# Changing a minibinder against a Myxococcus TIR domain protein

The target is a toll/interleukin-1 receptor (TIR) domain-containing protein from Myxococcus.

Target sequence: MAAQVERQRNEQLKKEREFQRQMSELLTPSQALMTASTEETKPHDFFISHASEDKDEVARPLYEALTAMGCEVWYDEFSLQLGDSLMRKINKGIAASRYGVVILSKKFLDKEWPQLELAALNAIEVRGVKKILPIWHHLTYDELLARAPMLADRVAADTSRKTIEEIAKQLKGMLD

Starting binder: QSEAEEFMEVFREIIKALGGDDEQFLEFLQYFFENALADNSGEGYTFEEMLEYFLDFAEEYLQ

Predicted complex (target, then binder):
């Protein structure tokens, strides 16, 4: 009984190591061989992903505050509309930014993201692979738990507890 | 290596969040390597490109 369970675990670990080895071959060769050019864009410090309805109240003021503090911030292409692919936009931001801000609000949830997309966002944040920073805006724990429970346990800031300028100072401090 | 480990853990977490177990995770990886990436063995992928391929196949496989 115990020997059979251990053998099954060892076989699974063996398969996982093989897939990990194959993955590492696919993720490194082209990127490692790429040479930097004078036209290569410097990564942004932050991108700000937000429902388009939150742009004027939250996203733009946060962008302006961070920019005034000397941060490189990318937000124009990250206004989310019904029908957009959440993870395609998040991945675009991650590729060129040190941190990603996601404004979680009722308007964000109204876009009705597929469970797979929310699971992916949660996985990236939980594993810490990229620094995804959820900011709650006009959203209670109970409201988030009811509509996107995967996201309810993580919050970097809440606009009901801090002003936009206070949140910007917090984010700026993470760059150090 | 480190990026590959991180990506494998992200894959696992996504499958887990959707109710999958370790066996389903391994079955999906086998399917993914055999079908999504079979023709690109000489080309590298960024983390973000690989994640997009994963999500596309996860929608088809897990339905």
């Amino acid at each position: 009984m115990a020997a059979q369970v251990e053998r099954q675990r060892n076989e699974q670990l063996k398969k996982e190591r093989e897939f990990q080895r194959q993955m590492s071959e696919l993720l490194t060769p082209s990127q490692a061989l790429m040479t930097a050019s004078t036209e290569e864009t410097k990564p942004h410090d932050f991108f700000i992903s937000h429902a388009s309805e939150d742009k004027d109240e939250v996203a733009r003021p946060l962008y302006e505050a961070l920019t005034a503090m000397g941060c490189e911030v990318w937000y124009d292409e990250f206004s989310l509309q019904l029908g957009d692919s959440l993870m395609r936009k998040i991945n675009k931001g991650i590729a060129a930014s040190r941190y990603g801000v996601v404004i979680l609000s009722k308007k964000f949830l109204d876009k009705e993201w597929p469970q797979l997309e929310l699971a992916a966002l949660n996985a990236i944040e939980v594993r810490g692979v990229k620094k995804i920073l959820p900011i709650w805006h006009h959203l209670t724990y109970d409201e988030l738990l009811a509509r996107a429970p995967m996201l309810a346990d993580r919050v970097a800031a809440d606009t009901s507890r801090k002003t936009i300028e206070e949140i910007a100072k917090q984010l700026k401090g993470m760059l150090d | 290596q480190s990026e590959a480990e991180e990506f494998m853990e992200v894959f696992r977490e996504i499958i887990k969040a959707l109710g999958g177990d370790d066996e389903q995770f391994l079955e999906f990886l086998q399917y993914f390597f055999e079908n999504a990436l079979a023709d690109n063995s000489g080309e590298g992928y960024t983390f973000e490109e690989m994640l997009e391929y994963f999500l596309d196949f996860a929608e088809e496989y897990l339905q």

All structures and effects here are computed, and none has been checked by experiment.

## T46Y/E48N/E52W

This mutant is predicted to diminish binding sharply, so the starting design remains the parent, the best design so far. The binder's Glu48, in helix 3, forms a salt bridge with the target's Lys130, which neutral asparagine cannot keep. Tyrosine and tryptophan add bulk at positions that only graze the target. The mutant has no reliable pose, so the cause is uncertain.

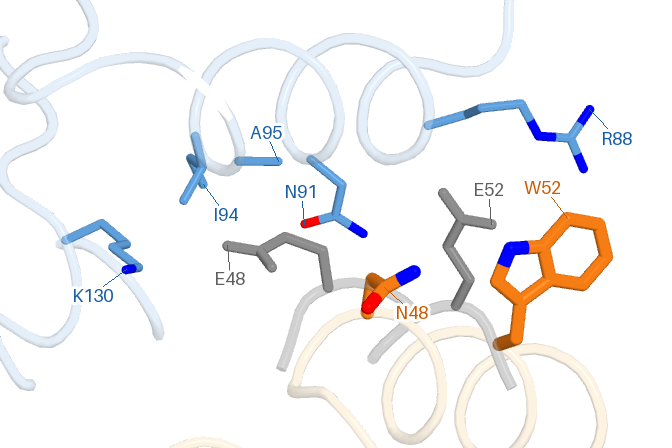
E48N and E52W on the parent's pose near the target's Arg88, Asn91 and Lys130, with old side chains gray, new ones orange and target residues blue. The close-ups each come from a single predicted structure, whose polar contacts are dashed; the text follows the consensus of the predictions, so the two can differ.

## F25K/E48L/M50R

The modelled interaction gets much weaker, and no dependable pose emerges. Leucine removes the charge facing the target's Lys130, while arginine puts one where the binder's Met50 lies against the target's nonpolar Met23, Leu26 and Leu27. Either could be costly, as could a lysine at binder position 25.

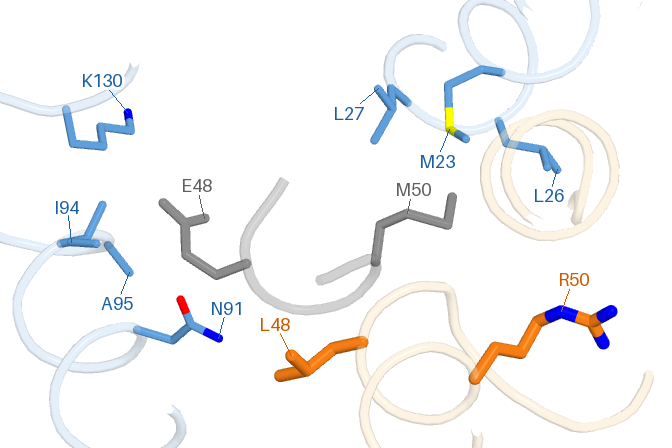
E48L and M50R on the parent's pose, with the target's Met23, Leu26, Leu27 and Lys130.

## L37E/F57K

This pair is predicted to boost binding and becomes the parent. In binder helix 2, Leu37 rests on the target's Leu26, whereas Glu37 only brushes the target's Leu33. Position 57 makes no lasting contact with either side chain.

The binder also shifts: its Ala4 leaves the target's Met23 and Ser24 for Ser30 and Gln31, and its Glu3 hydrogen-bonds to the target's Ser37. The gain may come from this new placement more than from either side chain's own contacts.

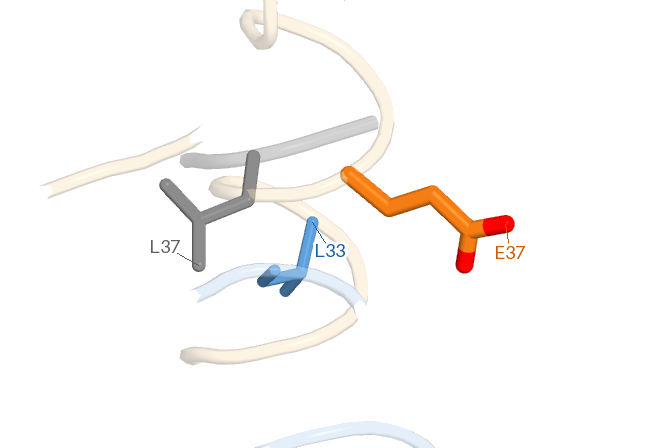
L37E near the target's Leu33, with the old binder laid onto the new pose.

## E13D/D22N

These changes are predicted to be tolerated without a clear gain, and the parent stays. In binder helix 1, the shorter Asp13 keeps contact with the target's Ala123 and forms a salt bridge with Arg127. The binder's Asn22 removes a negative charge near the target's Glu16 but loses contact with Phe19. The gains and losses may cancel.

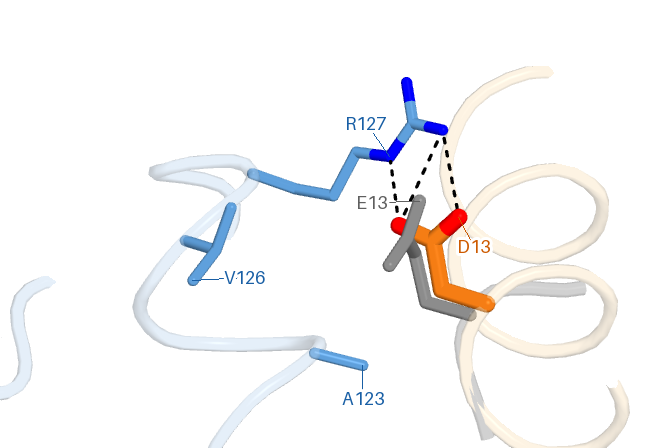
E13D beside the target's Ala123, Val126 and Arg127.

## M8L/E13D/L18M

The modelled interaction gets stronger, and all three changes in helix 1 carry forward. The binder's Leu8 sits on the target's Leu26 and Leu27, giving up methionine's contact with Met23. Its Met18 keeps the target's Gln115 and Leu116 but loses Ala119, and its Asp13 again pairs with the target's Arg127.

Since E13D also appears in a neutral mutant, the nonpolar swaps may fit better, though the contacts do not show how.

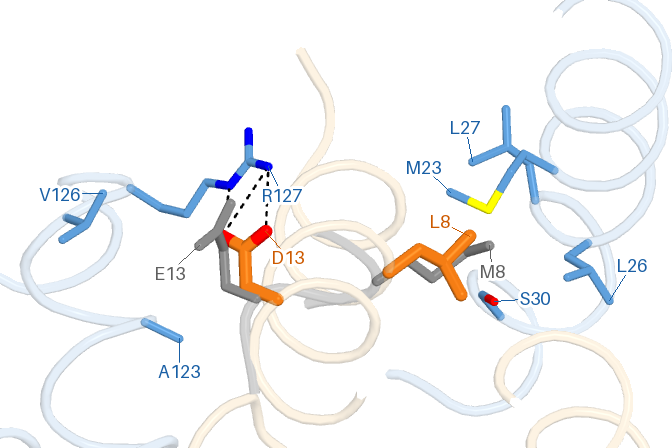
M8L and E13D, with the target's Met23, Leu26, Leu27 and Arg127.

## E5D/E48K

This combination is predicted to be severely damaging and leaves no trustworthy pose. Lysine at binder position 48 would face the target's Lys130, plausibly turning attraction into repulsion. Aspartate also shortens the binder's Glu5, which rests on the target's Leu27, so charge reversal may not be the only cause.

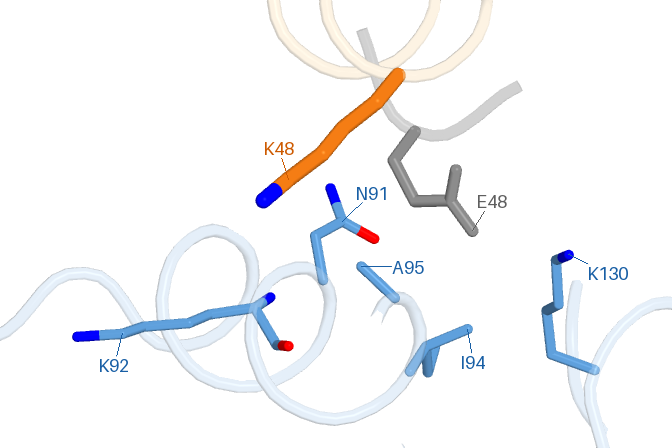
E48K on the parent's pose, near the target's Asn91, Ile94 and Lys130.

## I14T/E37M/F47Q

Predicted binding falls steeply, with no settled pose. The binder's Ile14 covers the target's Ala119, Ala120 and Ala123, and its Phe47 lies against the target's Val129 and Lys130. Smaller, polar replacements probably suit these greasy contacts poorly. The effect of methionine at the binder's peripheral position 37 cannot be separated out.

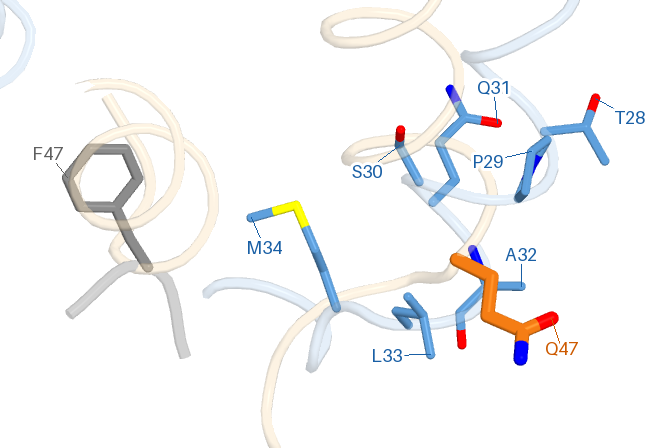
F47Q on the parent's pose, with the target's stretch from Thr28 to Met34.

## A36L/G44K

The modelled interaction is essentially unchanged, so neither change is kept. Both larger side chains turn glancing contacts into closer ones: the binder's Leu36 meets the target's Leu33, and its loop residue Lys44 meets Leu33 and Met34. However, the binder's Glu43 loses a backbone hydrogen bond to the target's Thr35, and its Met50 leaves the target's Leu33, perhaps offsetting the added packing.

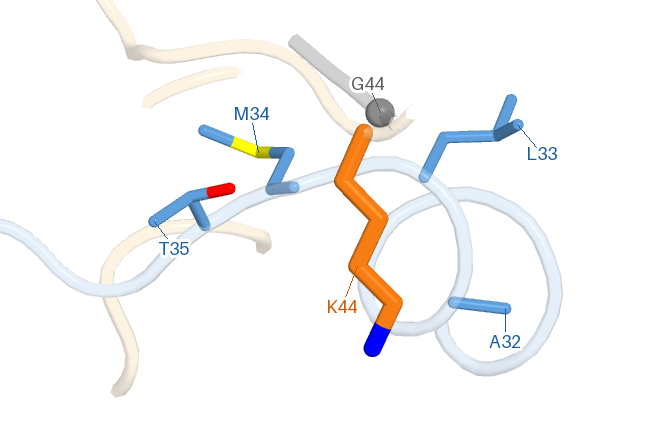
G44K beside the target's Leu33, Met34 and Thr35.

## L8K/L26I/E48Q

A large loss of binding is predicted, and the pose becomes uncertain. Lysine brings a charge to where the binder's Leu8 meets the target's Leu26 and Leu27. Isoleucine reshapes the binder's Leu26, which touches the target's Phe19 and Gln22. Glutamine preserves the size of the binder's Glu48 but not its salt bridge. Any of these could contribute.

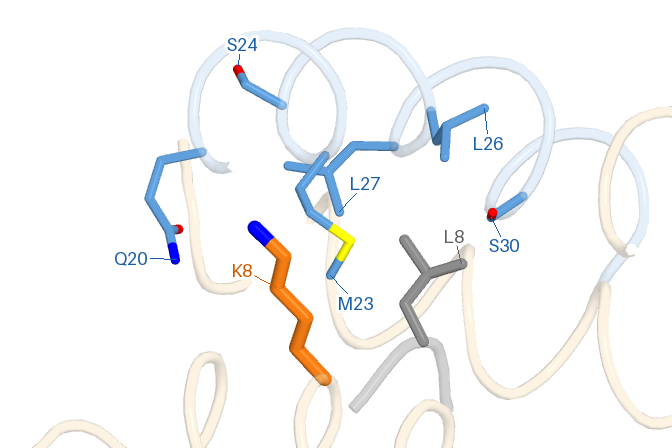
L8K on the parent's pose, near the target's Met23, Leu26 and Leu27.

## A4W/V10F/M18Y

These three aromatics in helix 1 are predicted to diminish binding greatly. Unlike alanine, the binder's Trp4 does not nestle against the target's Ser30 and Gln31, and it only skims Leu27 and Met34. The binder's Phe10 loses valine's contact with the target's Arg127, while its Tyr18 keeps the target's Gln115 but loses Leu116. Together, the rings seem too bulky for this face of the helix.

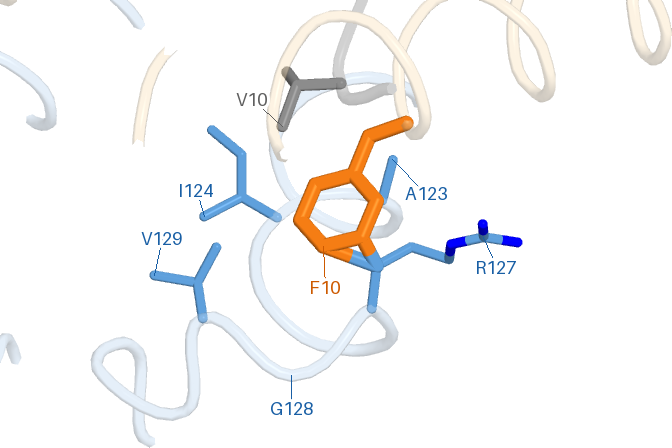
V10F near the target's Ala123, Ile124, Arg127 and Val129.

## A4M/M50E

The modelled interaction gets far weaker, and no credible pose remains. Methionine may crowd the spot where the binder's Ala4 meets the target's Ser30 and Gln31. Glutamate introduces a charge where the binder's Met50 now lies on the target's nonpolar Leu33 and Met34. Both explanations agree with earlier mutants, but neither change is tested alone.

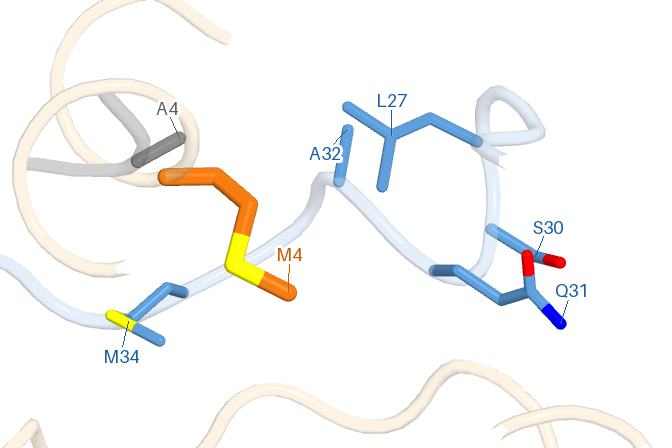
A4M with the target's Leu27, Ser30, Gln31 and Met34.

## F25L/E48Y/L55V

This mutant is predicted to be damaging, though less severely, and the parent stands. The binder's Leu25 keeps phenylalanine's contacts with the target's Phe19 and Met23. Its Tyr48 touches the target's Ile94 and Ile124 and makes a backbone hydrogen bond with Asn91, but the Lys130 salt bridge is gone. The binder's shorter Val55 keeps the target's Leu116 and trades Met87 and Ala120 for Glu117. The new contacts apparently fail to repay those lost.

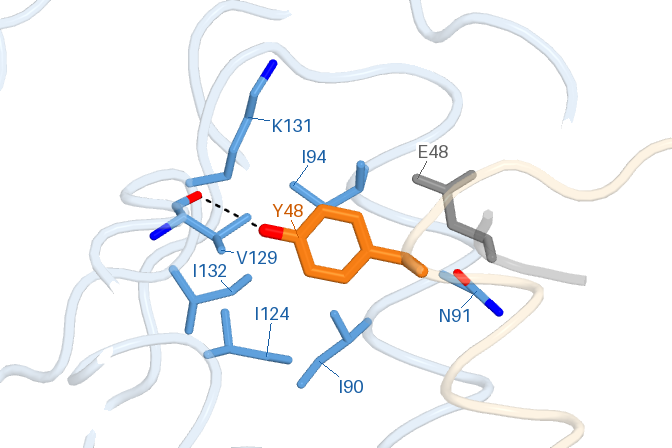
E48Y among the target's Asn91, Ile94, Ile124 and Val129.

## F7M

This single change is predicted to be advantageous and enters the parent. The binder's Phe7 has no consistent target contact in the shifted pose, whereas Met7 packs against the target's Met34. A flexible nonpolar chain probably reaches this loop residue more easily than a rigid ring does. The gain comes even though the binder's Leu8 slips off the target's Leu27.

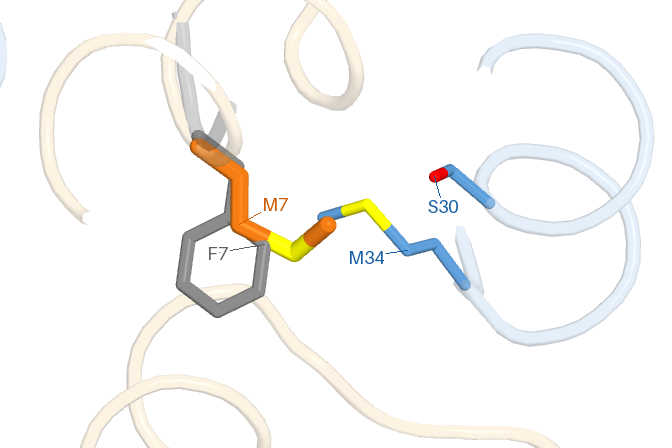
F7M beside the target's Ser30 and Met34.

## R12Y/A58M/E59R

The modelled interaction gets stronger, making this mutant the parent. The binder's Tyr12 gives up arginine's salt bridge with the target's Glu16 but stays on Phe19, a natural partner for an aromatic ring. In binder helix 3, Met58 offers the target's Leu116 more nonpolar surface than alanine does.

The binder's Arg59 replaces a barely engaged glutamate and forms a salt bridge with the target's Glu117, despite the like charge of Arg88 nearby. Each change is a plausible contributor.

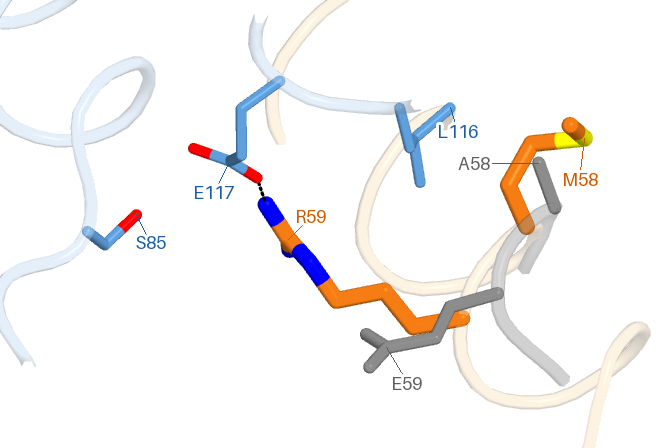
E59R and A58M with the target's Ser85, Leu116 and Glu117.

## Q30R/E43K/G44K

Predicted binding holds about level, and the parent is retained. The binder's Arg30 and Lys43 make only glancing contact with the target's Gln22 and Leu33, respectively. Its Lys44 lies along the target's Leu33, Met34 and Thr35, again with no net benefit. None of the new positive charges finds an acidic partner.

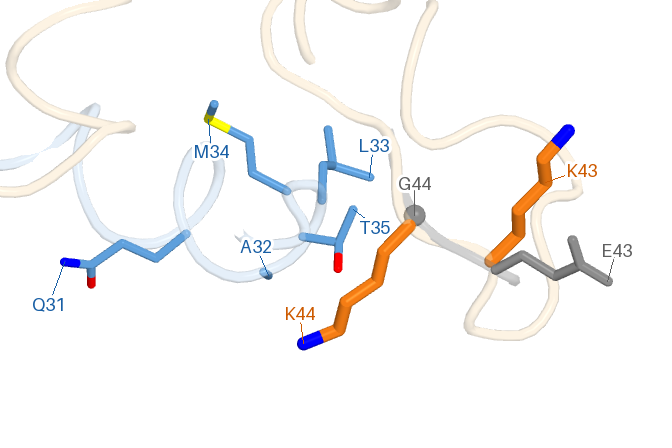
G44K and E43K along the target's stretch from Gln31 to Thr35.

## D22N

This change is predicted to be tolerated but brings no clear improvement, so it is not kept. Aspartate and asparagine at binder position 22 both touch the target's Phe19, suggesting that this contact does not depend on charge.

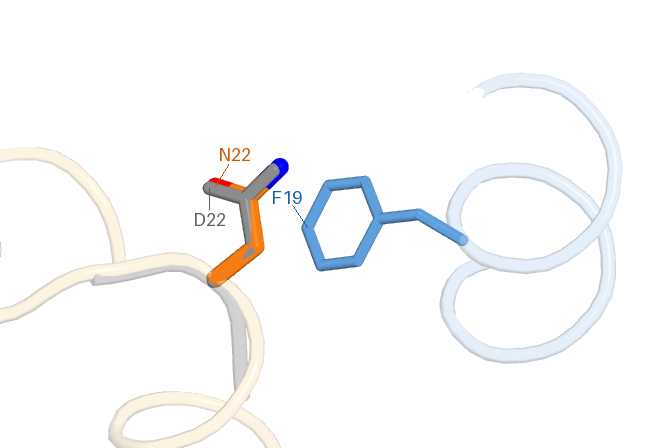
D22N next to the target's Phe19.

## The best design and what the target favors

The best design combines F7M/M8L/R12Y/E13D/L18M/L37E/F57K/A58M/E59R. Its modelled interaction is much stronger than that of the starting design, and its interface is predicted with confidence.

Final binder: QSEAEEMLEVFYDIIKAMGGDDEQFLEFLQYFFENAEADNSGEGYTFEEMLEYFLDKMREYLQ

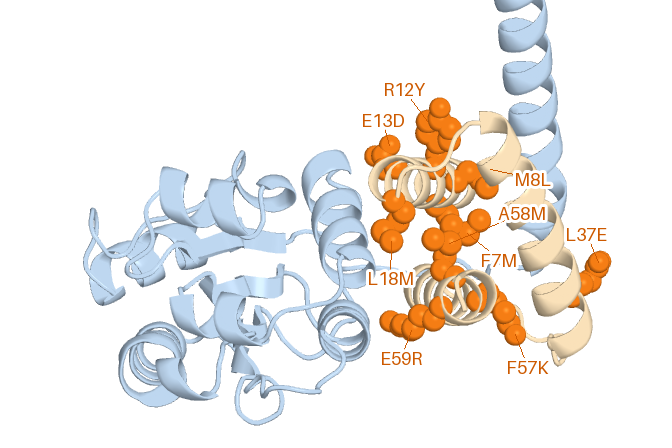
The whole final complex, with the target pale blue, the binder pale orange and side chains that differ from the start as orange spheres.

The predictions favor nonpolar cover over two target surfaces. On the first, running from Phe19 to Met34, the binder places Met7, Leu8, Tyr12, Phe25, Leu26, Phe33, Phe47 and Met50. On the second, around the target's Leu116, Ala119, Ala120 and Ala123, it places Val10, Ile14, Met18, Leu55 and Met58. Only Met7 has its benefit shown in isolation.

Around these surfaces, the predictions favor complementary charges. The binder's Glu48 pairs with the target's Lys130, its Glu9 and Asp13 with Arg127, its Glu52 and Asp56 with Arg88, and its Arg59 with Glu117. Every mutant that replaces Glu48 fares worse, although each carries other changes too.

With the same caveat, the predictions argue against charges at binder positions 8 and 50, polar residues at 14 and 47, and added bulk at 4 and 10. Position 44 accepts a lysine with no evident gain, so extra contact alone is not enough.